# A minibinder against a C-type lysozyme inhibitor domain

The starting design is an 84-residue minibinder that lays its third strand along a C-type lysozyme inhibitor domain-containing protein from Hyphomicrobiales. Every structure and outcome here is computed rather than measured.

Target sequence: MASLAFALLLATAAHAEDAAVTAKFACADDKSIAANFGSDNVELSLSDGREMTLPQVISGSGARYANSDESVVFWNKGNTAFITEGPDETMTYADCTTD

Starting design: MSEEEMLKNFKEALEYLKKKYNADLGYKEYENVLSLIWNYGGGKDRRSLNFDKEDLKKLSKEESFEFIEEKFYKLYEKYYLEDQ

In silico complex, binder last:
């Protein structure tokens, strides 16, 4: 009984390591974002074909993920999100929402 | 609080932080978000913070200054003080 219970705990720990939150955001101009949220990053697949992984960074509110020079920023709060790009923070993916 | 009053508080907080930290701060306004923009390293480096407008509208002026400074100081500590 102890061995079986120990094995179940290992199985749940392995399952927890694979647990991730995923979301599909529908954005303005028929754009979309598929997001796979990790513990300290997000994996994005964009409707323009790009795939990227952005580490989580400090934000005022919500969750903010950006590459090292912040040339790409993904921001998410609740069921809303956007992406900005470049030094002028151009909103390339706007009004993004998910269920 | 109105969006106009919230924006006034945000701008005043930025002016306070510019003076206190000798920091090049600006902002960009989106429909639902204010982005605080910090340029440093002689203009070669840039970091931003995003603030949800509805969150800011829930705060008094004093609470807004405290909240914005708290977040900016974490950024300042990480990218200015720790990299010196």
């Amino acid at each position: 009984m102890a061995s079986l219970a120990f094995a179940l705990l290992l199985a749940t720990a392995a399952h927890a390591e694979d647990a991730a939150v995923t979301a599909k955001f529908a954005c303005a101009d028929d754009k979309s974002i598929a997001a796979n949220f990790g513990s300290d990053n997000v994996e994005l697949s964009l409707s323009d074909g790009r795939e990227m992984t952005l580490p989580q960074v400090i934000s005022g509110s919500g969750a903010r993920y950006a590459n090292s020079d912040e040339s790409v920023v993904f921001w998410n709060k609740g069921n809303t999100a956007f992406i900005t790009e470049g030094p002028d923070e151009t909103m390339t993916y706007a009004d993004c929402t998910t269920d | 609080m109105s969006e106009e009053e919230m924006l006034k508080n945000f701008k005043e907080a930025l002016e306070y932080l510019k003076k206190k930290y000798n920091a090049d701060l600006g902002y960009k306004e989106y429909e639902n978000v204010l982005s605080l923009i910090w340029n440093y390293g002689g203009g070669k480096d840039r970091r931003s913070l995003n603030f949800d407008k509805e969150d800011l509208k829930k705060l008094s002026k004093e609470e807004s200054f405290e909240f914005i400074e708290e977040k900016f100081y974490k950024l300042y500590e990480k990218y200015y003080l720790e990299d010196q």

Binder Asn50 pairs its backbone with the target loop at Gly60 and Ser61, while binder Val33 rests against target Trp75 and Phe82. Salt bridges flank this center: binder Arg46 meets target Glu89, binder Arg47 meets target Glu70, and binder Asp52 and Asp55 share target Lys77.

## The central strand and nearby loops

Q: What happens with Y30I and L49E together?

A: The variant ranks far worse than the start and has no reliable predicted placement. Binder Tyr30 originally touches target Thr84 and Met91 and hydrogen-bonds to Glu89, while binder Leu49 lies against target Ile58 and Ser59. Losing the tyrosine or placing a charge beside nonpolar Ile58 could each be responsible.

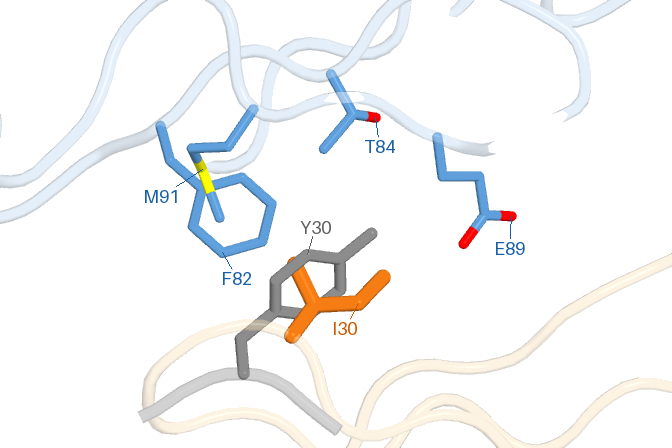
Y30I near target Thr84, Glu89 and Met91, with the old side chain gray, the new one orange and target residues blue. Here and below, any dashes link polar atoms that lie close in one sampled model; the text goes by what most predictions agree on, which may be fewer bonds.

Q: How does N50M fare?

A: It ranks better and becomes the best design so far. Methionine keeps the backbone hydrogen bonds and the contact with target Trp75, and also reaches Arg64, Val73 and Phe82. It probably covers this largely nonpolar patch more fully than asparagine.

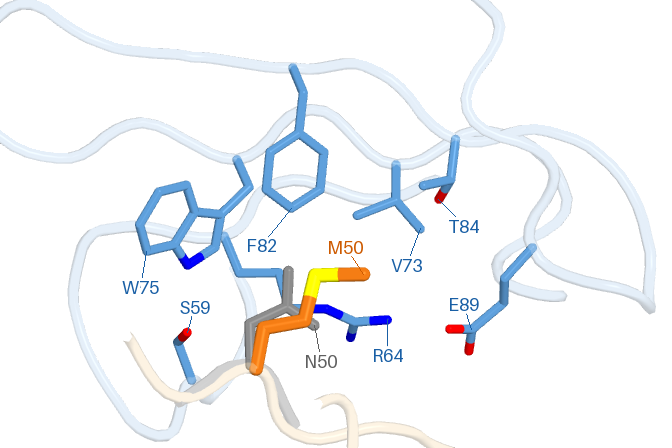
N50M beside target Arg64, Val73, Trp75 and Phe82.

Q: What about G41N with M50I?

A: The pair ranks better, and both mutations carry forward. Binder Ile50 gives up target Val73 and a backbone bond to Ser59 but keeps Arg64, Trp75 and Phe82. Binder position 41 has no lasting target contact before or after. Isoleucine's branched side chain may suit the strand, though neither mutation is isolated.

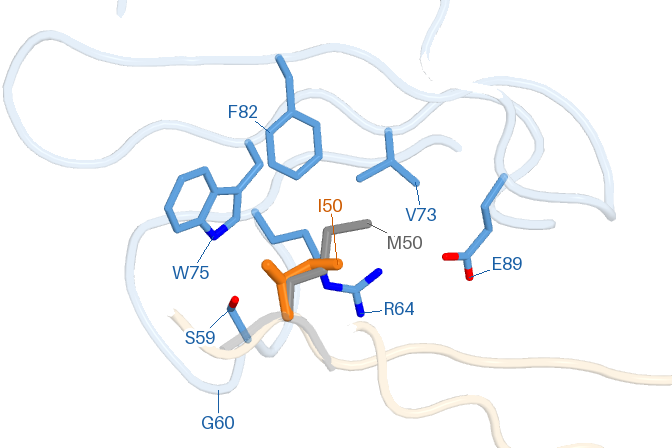
M50I among target Ser59, Arg64, Val73, Trp75 and Phe82.

Q: Where does W38I with I50M rank?

A: Far worse than the best design so far. Methionine regains its earlier contacts, but binder Arg47 loses its salt bridge to target Glu70, among other shifts. Neither residue at binder position 38 steadily touches the target, so the tryptophan may support the binder's own fold.

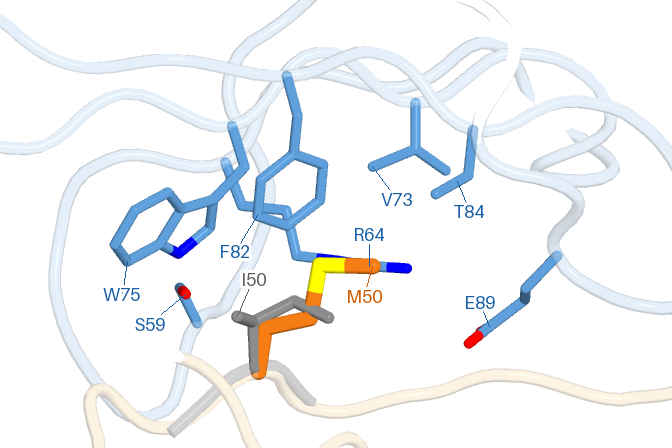
I50M facing target Arg64, Val73, Trp75 and Phe82.

Q: What comes of R47H plus I50N?

A: This variant ranks far worse, with no dependable docking arrangement. Histidine is shorter than arginine and mostly neutral, so it probably cannot sustain the bridge to target Glu70. Asparagine may also leave target Phe82 less covered.

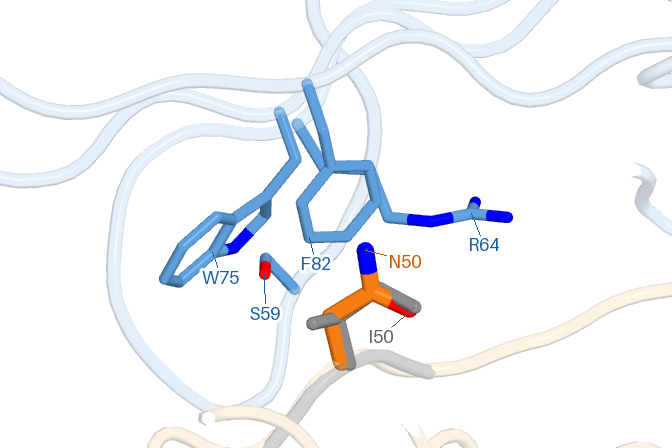
I50N near target Arg64, Trp75 and Phe82.

## The strand and its charged flanks

Q: How do D52Y and D55W perform together?

A: They rank far worse, and the binder's placement becomes uncertain. Both original aspartates form salt bridges with target Lys77. Aromatic replacements remove that charge pairing and may crowd the area around target Ser61.

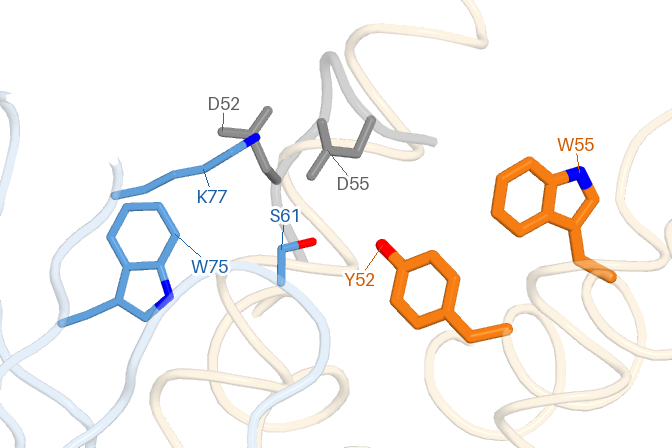
D52Y and D55W laid onto the earlier design's pose, near target Ser61, Trp75 and Lys77.

Q: What is the effect of S48R with F51K?

A: The design ranks far worse, and no trustworthy complex emerges. Beforehand, binder Ser48 hydrogen-bonds to target Glu89, and binder Phe51 covers target Gly60. Arginine may be repelled by target Arg64, while lysine lacks a flat ring to lay against the glycine.

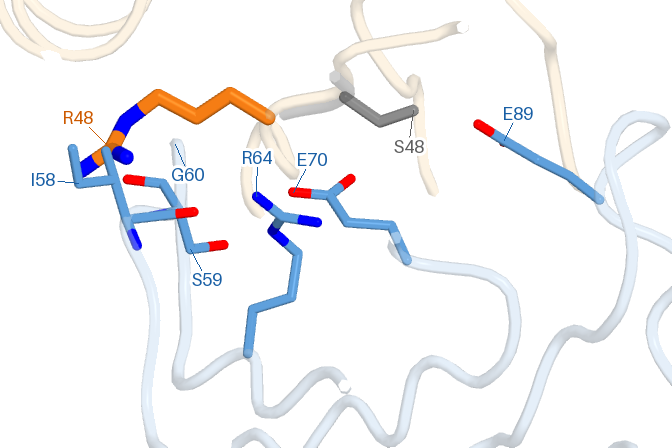
S48R laid onto the earlier design's pose, near target Arg64, Glu70 and Glu89.

Q: And R47E alone?

A: It ranks worse. Binder Arg47 hydrogen-bonds to the backbone of target Ser68 and pairs with Glu70. Glutamate instead bridges to target Arg64 but sits close to the similarly charged Glu70. The new bridge apparently does not make up for the repulsion and lost bonds.

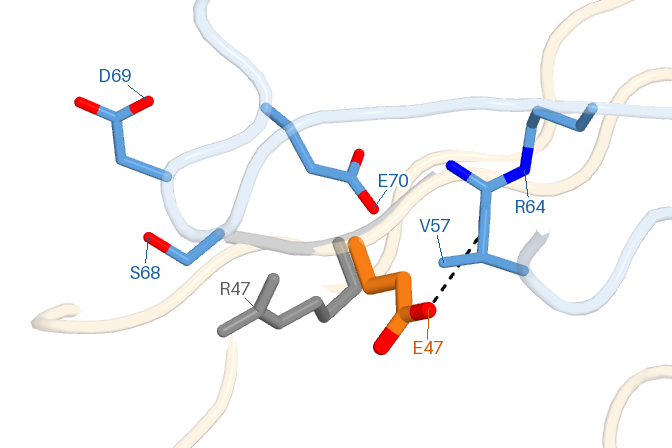
R47E beside target Arg64, Ser68 and Glu70.

Q: How does I50T with D83L compare?

A: It ranks better, so both mutations join the best design so far. Binder Thr50 still touches target Trp75 and Phe82, adds a hydrogen bond to Arg64 and restores the backbone bond to Ser59. A branched side chain with a hydroxyl plausibly suits this mixed surface. Binder position 83 makes no stable target contact either way, but D83L could contribute indirectly.

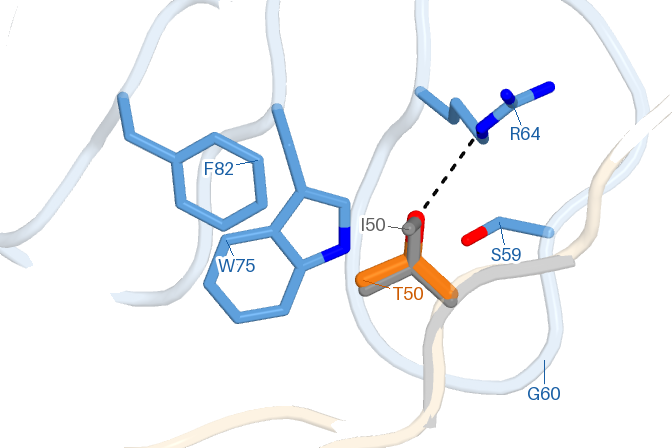
I50T among target Ser59, Arg64, Trp75 and Phe82.

Q: What do I37W and F51T do?

A: Together they rank far worse. Binder Trp37 reaches target Asp88 and hydrogen-bonds to Glu89, but binder Arg46 loses its bridge to that glutamate. Binder Thr51 still touches target Gly60. The lost bridge or the missing phenyl ring may outweigh the added contacts.

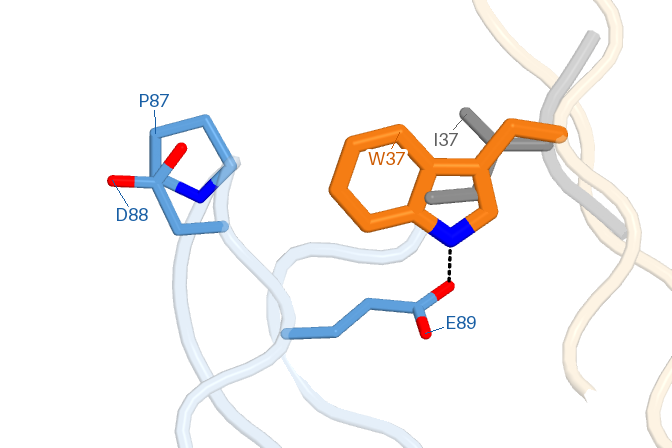
I37W beside target Pro87, Asp88 and Glu89.

## The rim of the interface

Q: Where does K74E land?

A: It ranks about the same and is not kept. Either side chain on this binder helix touches target Ile58, which suggests that the contact depends little on charge.

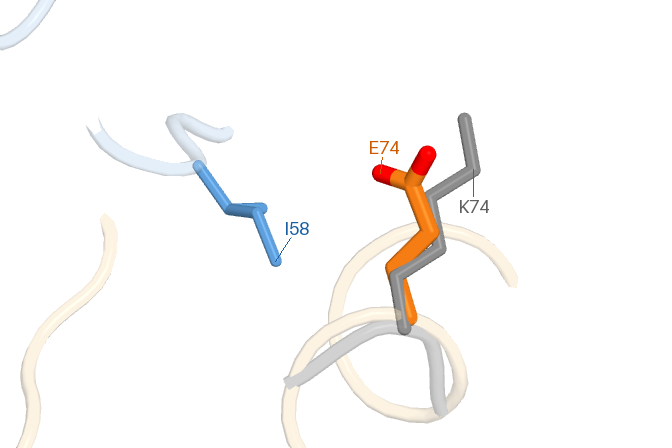
K74E next to target Ile58.

Q: What follows from E31V?

A: The ranking is essentially unchanged, and binder Glu31 stays. Valine removes a negative charge near target Asp95 but forms no persistent contact of its own. Repulsion at this binder loop probably costs little.

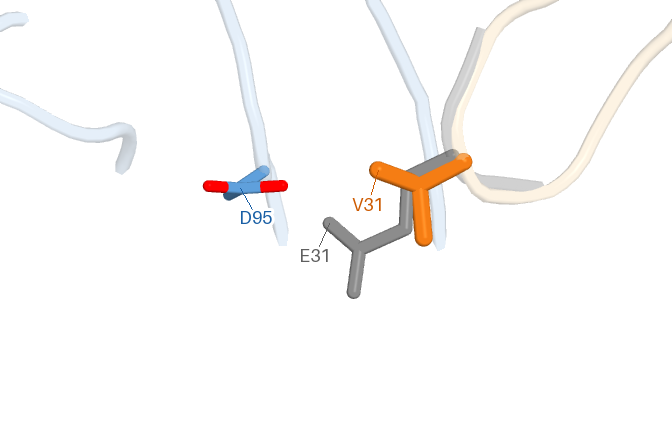
E31V near target Asp95.

## The first half of the central strand

Q: How does L49I with T50N turn out?

A: It ranks far worse. Binder Ile49 keeps leucine's contacts, whereas Asn50 loses target Phe82 and the hydrogen bond to Arg64. Binder Ser35, Ile37 and Ser48 also let go of target Glu89. Asparagine is the likelier cause given its earlier showing, though L49I may share the blame.

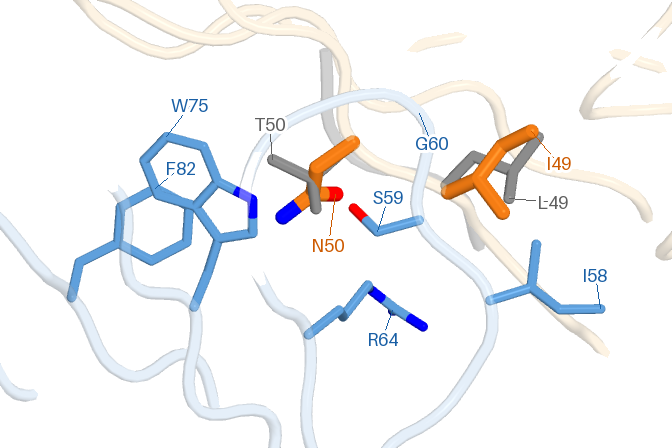
T50N and L49I near target Ile58, Arg64, Trp75 and Phe82.

Q: What about R46P with L49R?

A: This pair ranks far worse and cannot be placed on the target with confidence. Proline removes the charge that pairs with target Glu89 and may distort the strand. Arginine puts a charge where leucine meets nonpolar target Ile58. Either could explain the result.

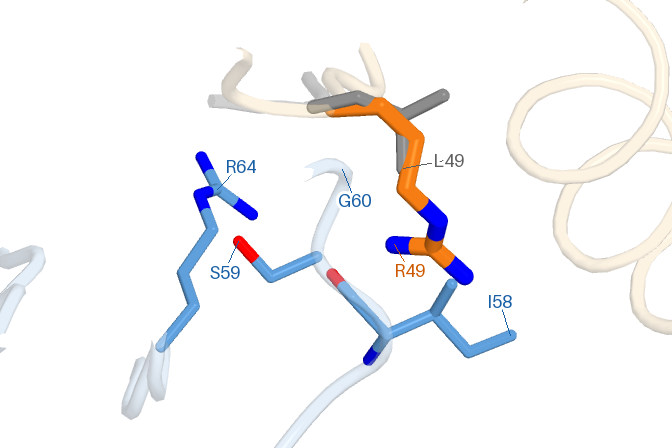
L49R laid onto the earlier design's pose, near target Ile58, Ser59 and Arg64.

Q: How does R47Y rank on its own?

A: Far worse. Tyrosine only grazes target Glu70, and both the salt bridge and the bond to the Ser68 backbone disappear. Together with R47E, this suggests that the site needs arginine's reach and positive charge.

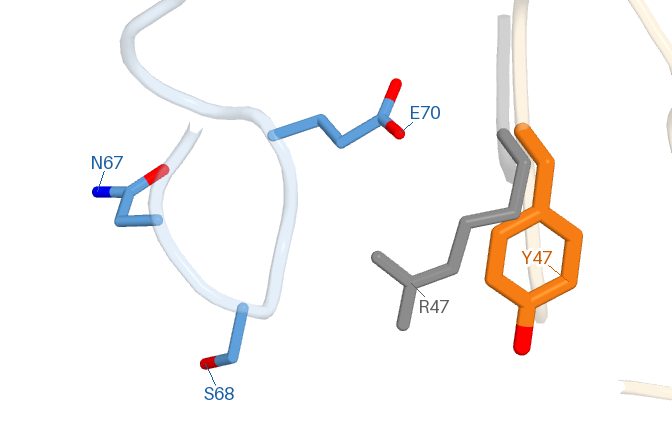
R47Y beside target Asn67, Ser68 and Glu70.

Q: What results from K28R with S48R?

A: The variant ranks worse. Binder Arg28 preserves the hydrogen bond to the backbone of target Asp88. Binder Arg48 bridges to target Glu70 and Glu89 but sits near positive Arg64, and binder Arg46 loses its own bridge to Glu89. The new arginine may be competing for a partner already in use.

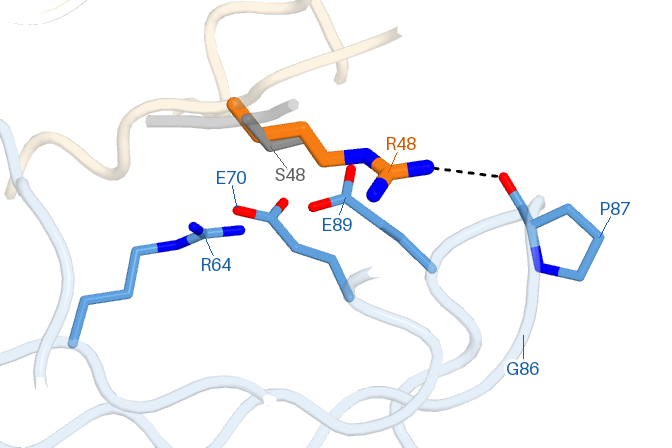
S48R among target Arg64, Glu70 and Glu89.

## The whole interface

The best design overall carries G41N, N50T and D83L. It ranks far better than the start, and its interface is confidently predicted.

Final design: MSEEEMLKNFKEALEYLKKKYNADLGYKEYENVLSLIWNYNGGKDRRSLTFDKEDLKKLSKEESFEFIEEKFYKLYEKYYLELQ

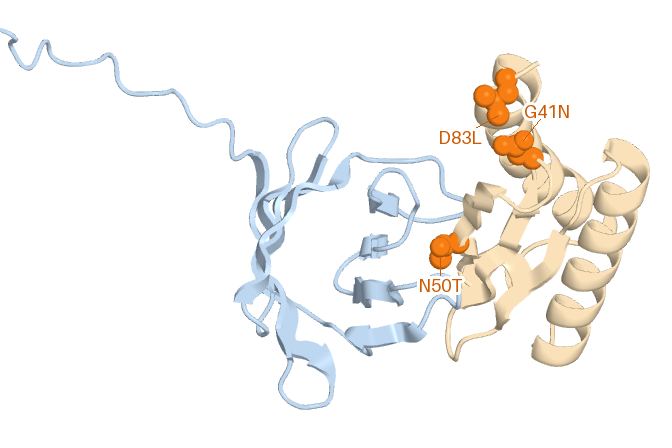
The final complex, with the target pale blue, the binder pale orange and the side chains changed by G41N, N50T and D83L as orange spheres.

The predictions favor a binder strand whose backbone pairs with target Gly60 and Ser61. At binder position 50, they prefer a side chain that reaches target Arg64, Trp75 and Phe82. Methionine, isoleucine and threonine all do, and threonine adds a hydrogen bond to Arg64. Asparagine falls short.

Around this center, they favor complementary charges, most clearly binder Arg47 opposite target Glu70. With less certainty, because the mutations come in pairs, they support binder Arg46 opposite target Glu89, acidic binder residues at 52 and 55 beside target Lys77, a small polar binder residue at 48, and nonpolar ones at 49 and 51 over target Ile58 and Gly60. Binder positions 31 and 74 appear tolerant.

The changes to avoid are probably charges at binder positions 49 and 51, proline in the strand, loss of binder Tyr30 or Trp38, and bulky additions that gain contacts at the expense of an existing salt bridge.